# Swapping residues in a nanobody against a DUF2188 domain

Target, the DUF2188 domain-containing protein from Nonomuraea dietziae: MAGQANSRDVVQRPDGSWAVTRPDGERALFTAETQAEAVKRASELLQRDGGGELRVHGTDGKVRDQRTIAPGNDPVPPKG

Starting nanobody, numbered sequentially along the chain: EVQLVESGGGLVQAGGSLRLSCVASGITLKNNVLAWYRQPPGNERDWVATIMGSTPMPADSVKGRFTVSRDNAKNTLYLQMNSLEPEDTATYYCWDYDYDIWGQGTLVTVSS

The two are predicted to dock like this:
């Protein structure tokens, strides 16, 4: 497995919704109506996954905010 | 071997309802992040709903009509689809985020 810390991107789709994606995939893990909700749900996912980096893109596609998300209290163990 | 198997698809008139099931084997569902996606004919696979822990997150396009749930005792993810529209016609797939595995899909056809 790659040694890169977990990362999730919040990116606006053409229809105006905000998608949460993995760095390696184009498929949305889920979407939300607002950037704020997408950020909230992506943070929850990262907390569950043992922490990582949340990258928030502007409507121009550029990363405008990046945060380190601490692990949650009971993260899911890594898969083999 | 870990497998997901969808069922419950079929032909239904607009306004009708269907309940899709996705049964997992080879794993025990606990707090897995599980999702439904759909692929309309000639289109890309698109997100429908996710359940993260006990929190359902439907896509805006199906909010109020579709309900995602799970029954860990039966090792099963569900999608209750109400007020179906012709635009809901697609092959529906379940997906386990933690294992990164897909089911084979179940076809839903909504006639007008």
């Amino acid at each position: 497995m790659a040694g890169q810390a977990n990362s999730r991107d919040v990116v606006q789709r053409p229809d105006g919704s905000w998608a949460v994606t993995r760095p390696d995939g184009e498929r949305a893990l889920f979407t939300a109506e607002t950037q704020a909700e997408a950020v909230k749900r992506a943070s929850e996912l990262l907390q569950r996954d043992g922490g990582g980096e949340l990258r928030v893109h502007g409507t121009d596609g550029k990363v405008r905010d990046q945060r380190t998300i601490a692990p949650g209290n009971d993260p899911v163990p890594p898969k083999g | 071997e870990v497998q997901l198997v969808e069922s419950g698809g079929g032909l239904v008139q607009a306004g009708g309802s269907l309940r899709l099931s996705c049964v997992a084997s080879g794993i025990t569902l606990k707090n897995n992040v599980l999702a439904w996606y759909r692929q309309p004919p000639g289109n890309e696979r698109d997100w429908v709903a996710t359940i993260m822990g006990s929190t359902p997150m439907p896509a805006d396009s199906v909010k109020g009509r579709f309900t995602v749930s799970r029954d860990n005792a039966k090792n099963t993810l569900y999608l209750q689809m109400n007020s179906l529209e012709p635009e809901d016609t697609a092959t529906y797939y379940c997906w386990d985020y933690d294992y990164d595995i897909w089911g084979q899909g179940t076809l839903v056809t909504v006639s007008s």

Every structure and every change in binding described here is predicted, not measured.

## Trial 1

Q: What does the binder swap Y97Q, in CDR3, do to the interaction with the target?

A: It loosens the predicted interaction greatly, so the starting design remains the current lead. Binder Y97 hydrogen-bonds to target R8 and D49, lies against R22, L29, L45 and D49, and bonds to R22 through its backbone. With glutamine, the binder cannot be placed reliably. Glutamine can form hydrogen bonds, but probably cannot replace a broad ring spanning the target's strand and helix leucines.

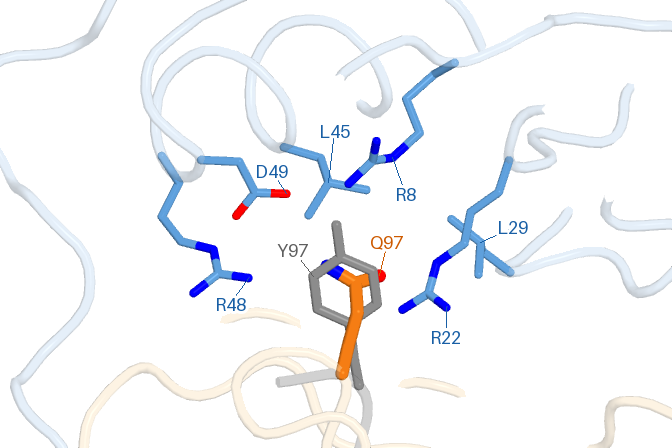
Y97Q, with the old side chain in gray, the new one in orange, and target R8, R22, L29, L45, R48 and D49 in blue. Throughout, dashed lines are the polar contacts of just the one model drawn; the description keeps to bonds found in a majority of the models.

## Trial 2

Q: Does binding rise after W95H, in CDR3?

A: No, predicted binding falls sharply, and the swap is dropped. Binder W95 rests against target L29 and the loop residues R22 and R27, whereas the histidine variant has no dependable docking position. Arginines often lie flat on aromatic rings, and histidine's smaller, more polar ring likely offers too little surface.

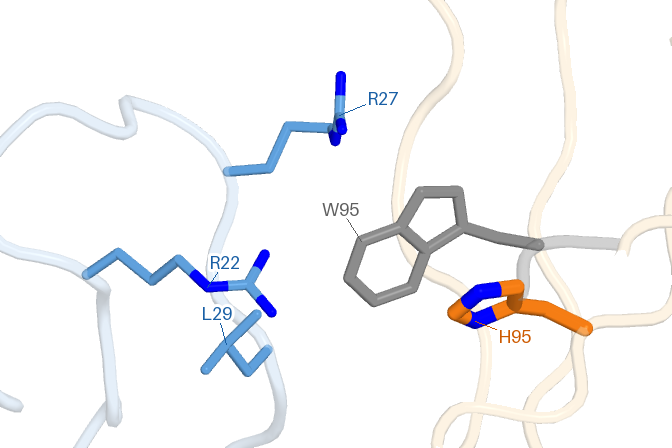
W95H beside target R22, R27 and L29.

## Trial 3

Q: How do M57F in CDR2 and W95Y, D98S and D100G in CDR3 together change binding?

A: They erode predicted binding severely, and none is kept. In the current lead, binder M57 touches target F30 and R41, and W95 sits against R22, R27 and L29. Binder D98 and D100 form salt bridges with target R48 and R22, respectively. The variant's placement is uncertain. Removing acids that face arginines could be costly, but no single swap can be blamed.

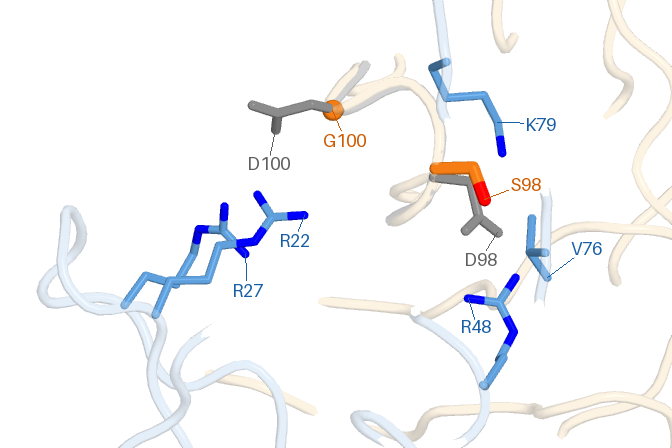
D98S and D100G, laid onto the earlier design's pose, near target R22, R27, R48 and K79.

## Trial 4

Q: P56L, in CDR2: good idea or bad idea for binding?

A: A good idea, as predicted affinity rises, and this variant becomes the current lead. Neither proline nor leucine makes a lasting contact with the target here, so the contacts do not explain the gain. Removing proline's backbone constraint might let the loop settle differently.

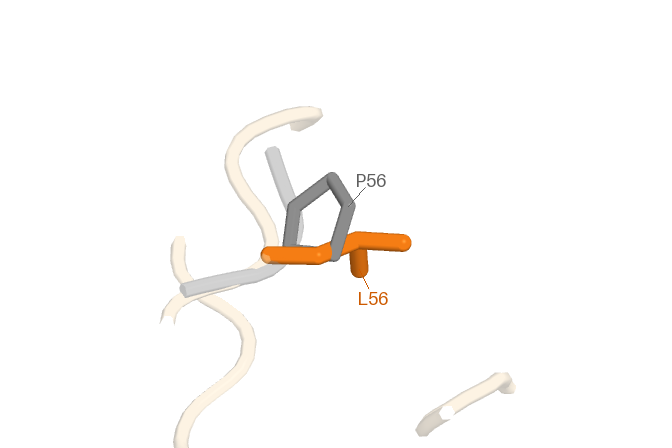
P56L, with no target residue near enough to draw.

## Trial 5

Q: Would V33K, in CDR1, be an upgrade for binding?

A: No, it is predicted to be a large downgrade, and valine stays. Binder V33 nestles against R48 on the target's helix, while the lysine variant finds no convincing fit. A long, positive side chain beside an arginine plausibly brings both crowding and repulsion.

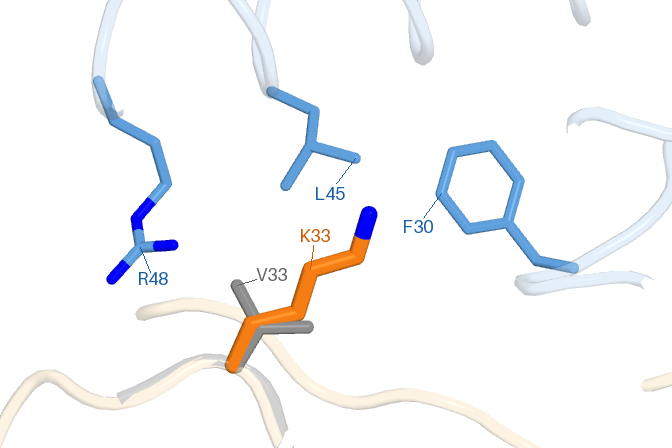
V33K, laid onto the earlier design's pose, near target F30, L45 and R48.

## Trial 6

Q: Does the variant with D98N, in CDR3, bind less or more avidly than the current lead?

A: Much less avidly, by prediction, so it is set aside. Binder D98 forms a salt bridge with target R48 and touches K79, though it also sits near the like-charged D49. N98 is left with a backbone-to-backbone hydrogen bond to target K79. Since the two side chains are so similar in shape, the charge pairing with R48 appears to outweigh any repulsion from D49.

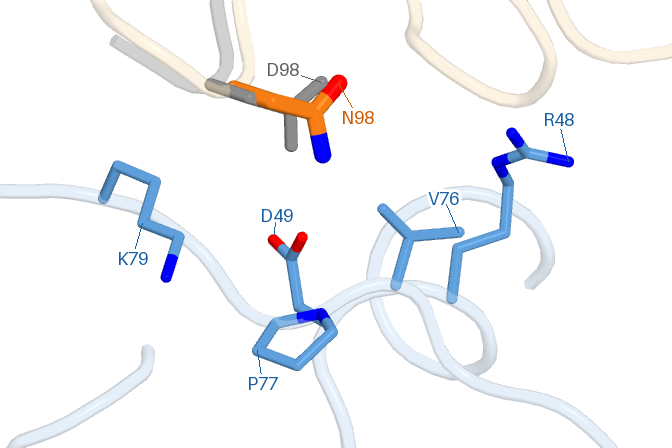
D98N among target R48, D49, V76, P77 and K79.

## Trial 7

Q: What does M57F alone, in CDR2, do to the interaction?

A: It loosens the modelled interaction considerably, and methionine is retained. Both side chains lie against target F30 and R41. Elsewhere, binder W47 gains contact with target L29, while binder D98 loses touch with target K79. These small shifts do not readily explain so large a loss, though a rigid ring may fit less comfortably than flexible methionine.

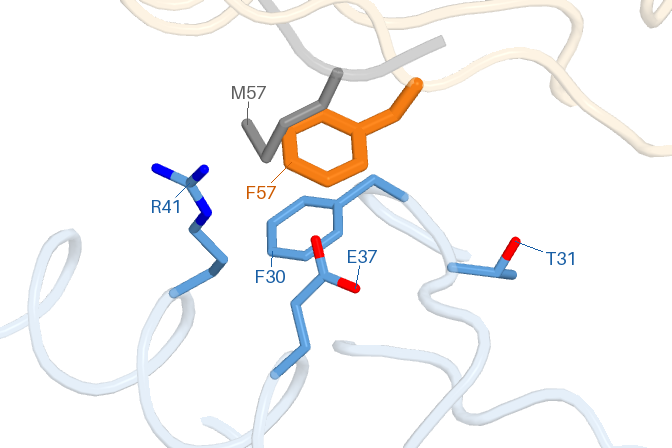
M57F beside target F30, T31, E37 and R41.

## Trial 8

Q: Does binding rise after T28S, K30E and N32D in CDR1, together with T55I in CDR2?

A: Yes, predicted binding rises, and all four swaps enter the current lead. Binder N32 only grazes target R48 and K79, whereas D32 forms a salt bridge with K79. Binder T55 hardly reaches target R41, but I55 settles against it. Binder positions 28 and 30 make no persistent contact before or after. The new charge pair and the added nonpolar surface are plausible contributors, though this trial cannot separate them.

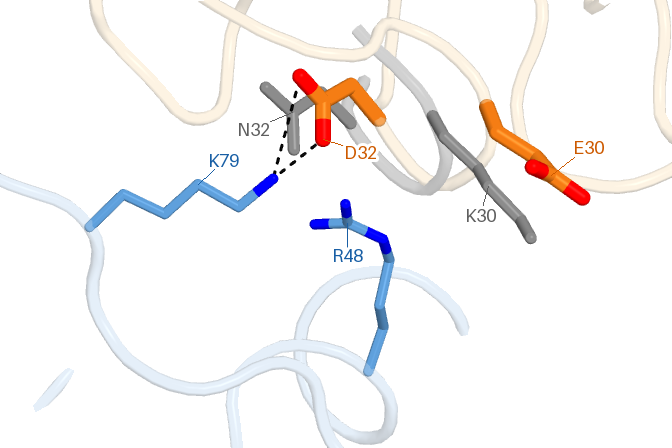
N32D and K30E, with target R48 and K79.

## Trial 9

Q: How does S54D, in CDR2, change binding?

A: It leaves predicted binding about as it is, and the current lead keeps its serine. Neither residue holds a contact with the target. Although the target's surface is rich in arginine, an extra acid seems to add little without a partner in reach.

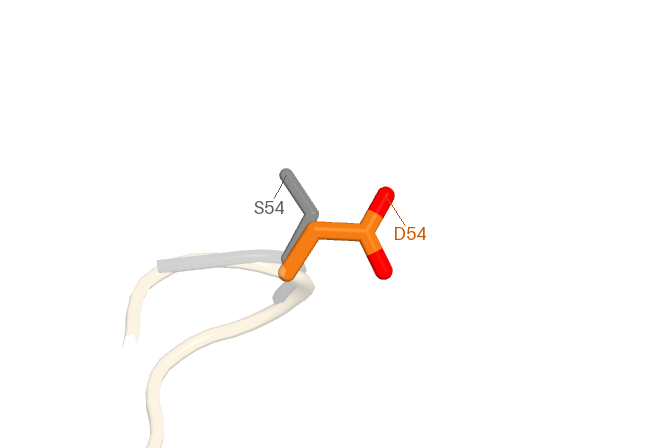
S54D, with no target residue close enough to show.

## Trial 10

Q: D32R in CDR1 with W95Y, Y97F and D100G in CDR3: good idea or bad idea?

A: A bad idea, as predicted binding drops steeply, and the set is discarded. No trustworthy complex emerges. D32R puts a positive charge where the binder paired with target K79. W95Y shrinks the ring against target R22, R27 and L29, and Y97F removes the hydroxyl available to target R8 and D49. Binder D100 only brushes target R22 in the current lead. Each swap's share of the loss is unknown.

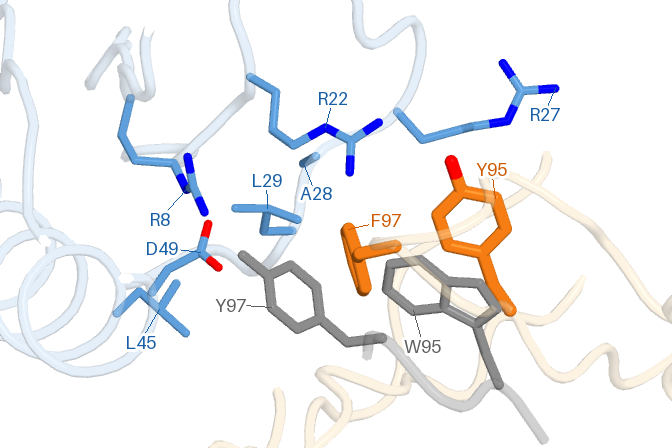
Y97F and W95Y near target R8, R22, R27, L29, L45 and D49.

## Trial 11

Q: Would D32Y in CDR1 plus W95E, Y97L and D98Y in CDR3 be an upgrade?

A: No, the prediction is a major downgrade, so the current lead stands. The variant has no well-defined position on the target. It gives up the acids that pair with target K79 and R48, along with the rings that cover target L29 and its neighbors. Any of these losses could matter.

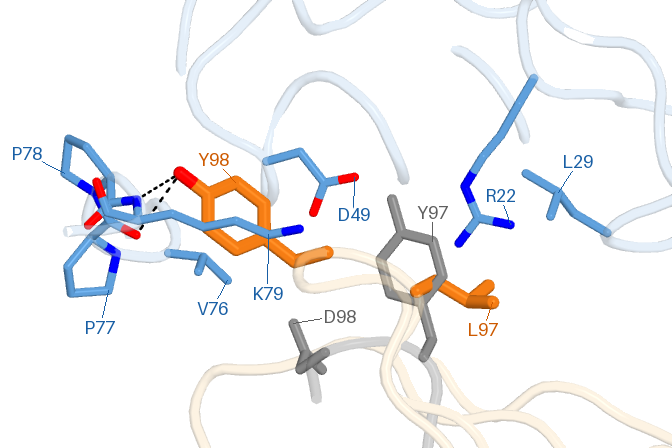
Y97L and D98Y near target R22, L29, D49 and K79.

## Trial 12

Q: With D98Y alone, in CDR3, does the binder hold the target less or more avidly?

A: Less avidly in the model, and aspartate stays. Binder Y98 merely skims target D49, giving up the salt bridge to R48 and the contact with K79. The bridges from binder D32 to target K79 and from binder D46 to target R13 also disappear. Binder V33 gains contact with target L45, and binder M52 with E44 and R48, which may soften the loss. As with asparagine, a neutral residue seems a poor substitute for the acid.

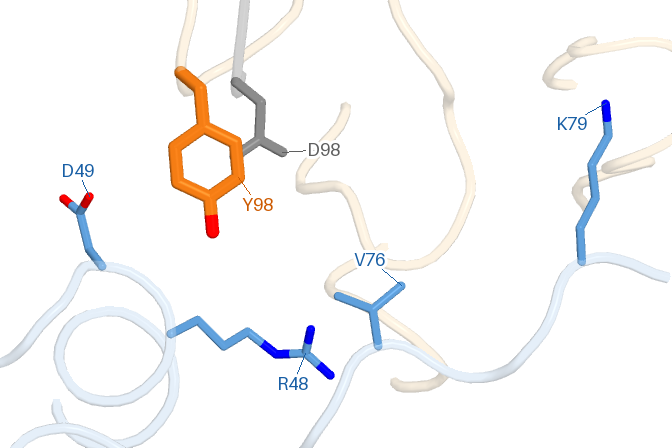
D98Y beside target R48, D49, V76 and K79.

## Trial 13

Q: What does W95I, in CDR3, do to the interaction?

A: It loosens the predicted interaction drastically and is not kept. Isoleucine loses tryptophan's hold on target R22, R27 and L29. In the framework, binder Y37 and W47 lose hydrogen bonds to target R27 and the L29 backbone, respectively, and binder D46 loses its bridge to R13. New hydrogen bonds from binder T50 to target L29, and from binder Y97 to R22 and A28, do not compensate. Taken with histidine, this suggests the site needs a large ring.

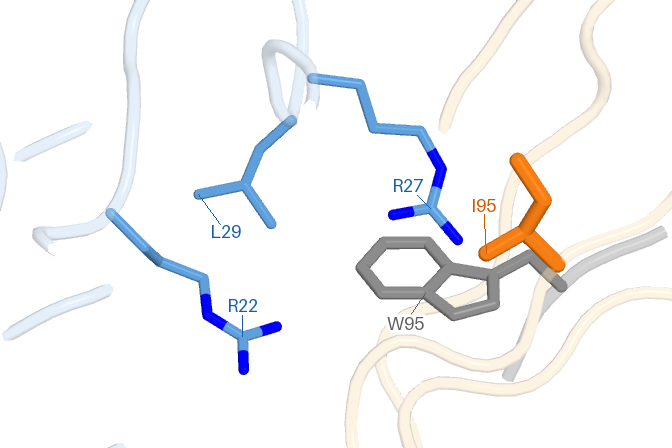
W95I with target R22, R27 and L29.

## Trial 14

Q: Does binding rise after Y97F, D98S, Y99W and D100I, all in CDR3?

A: No, computed binding falls a long way, and none is carried forward. The model cannot dock this variant with confidence. The swaps remove binder Y97's hydroxyl and D98's charge, enlarge the ring that leans on target K79, and put a nonpolar residue near target R22. Losing the acid at binder position 98 fits the earlier results, but its effect is not isolated here.

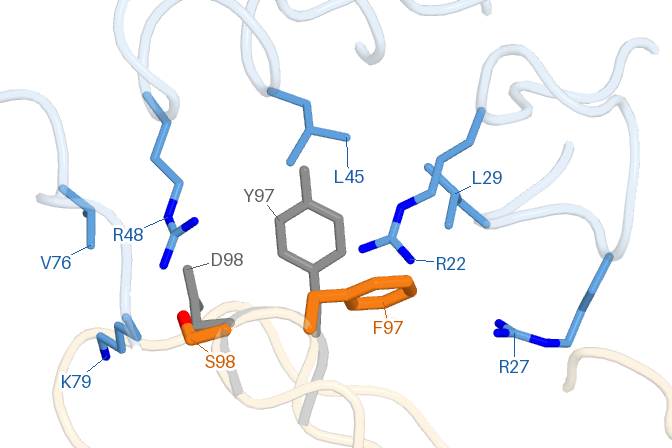
Y97F and D98S, laid onto the earlier design's pose, near target R22, L29, L45, R48 and K79.

## Trial 15

Q: How do V33Q in CDR1, T50I and M52N in CDR2, and Y97K in CDR3 change binding?

A: They erode predicted binding heavily, leaving the current lead unchanged. Binder V33 ordinarily meets target R48, binder M52 and Y97 both meet L45, and binder T50 lightly touches L29 and F30. The variant's binding mode is unresolved. Polar replacements facing the target's helix may spoil its nonpolar contacts, though the swaps cannot be judged individually.

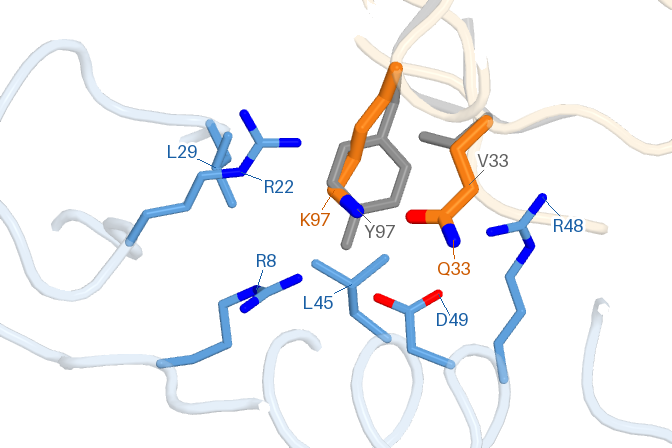
Y97K and V33Q, laid onto the earlier design's pose, near target R8, L29, L45, R48 and D49.

## Trial 16

Q: D32E, in CDR1: good idea or bad idea for binding?

A: A bad idea, since predicted affinity drops, and aspartate is retained. Binder E32 loses the salt bridge to target K79 and only grazes R48, although binder Y97 regains a backbone hydrogen bond to target R22. The charge is unchanged, so the longer side chain probably positions it less well.

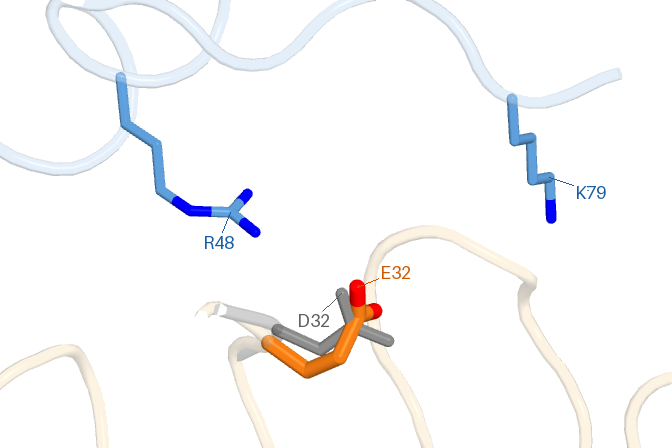
D32E near target R48 and K79.

## Trial 17

Q: Would P58Y, in CDR2, be an upgrade for binding?

A: Yes, it is a predicted upgrade and becomes the current lead. Neither residue has a stable contact with the target. However, binder M52, already against target L45, now also reaches E44 and R48. The benefit may be indirect, through a change in how CDR2 sits against the helix.

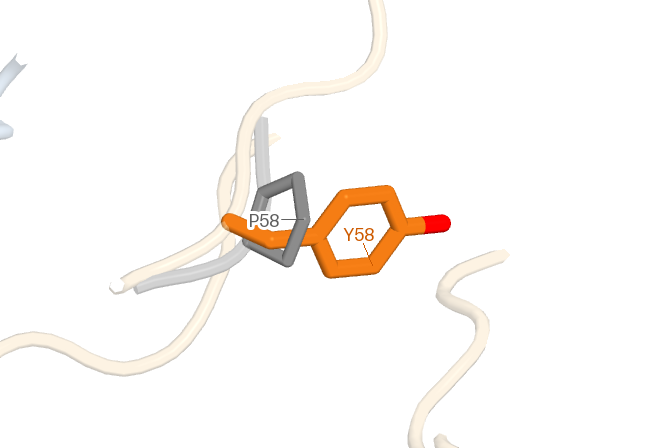
P58Y, with no target residue within drawing range.

## What the predictions favor

The best design carries T28S, K30E, N32D, T55I, P56L and P58Y. It is predicted to bind far better than the start, with a confidently modelled interface.

Its sequence: EVQLVESGGGLVQAGGSLRLSCVASGISLENDVLAWYRQPPGNERDWVATIMGSILMYADSVKGRFTVSRDNAKNTLYLQMNSLEPEDTATYYCWDYDYDIWGQGTLVTVSS

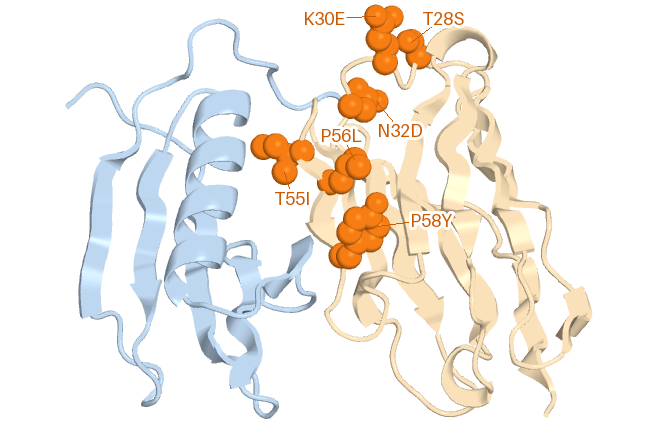
The whole final complex, with the target in pale blue, the binder in pale orange and the side chains that differ from the start as orange spheres.

The predictions favor large aromatic residues in the binder's CDR3. W95 covers target R22, R27 and L29, while Y97 spans L29 and L45 and hydrogen-bonds to R8 and D49. They also favor well-placed aspartates, with binder D98 facing target R48 and binder D32 facing K79.

Along the target's helix, the favored designs use nonpolar side chains: binder V33 against R48, M52 against E44, L45 and R48, and I55 and M57 against R41. Replacing the prolines at binder positions 56 and 58 also improves predicted binding, without direct contact. The binder's framework contributes too, though it is never varied: Y37 and W47 hydrogen-bond to the target backbone around L29, D46 pairs with target R13, and W102 rests on target R27.

On the binder, the predictions argue against shrinking the side chains at 95 and 97, neutralizing 98, lengthening the acid at 32, and placing lysine at 33 or phenylalanine at 57.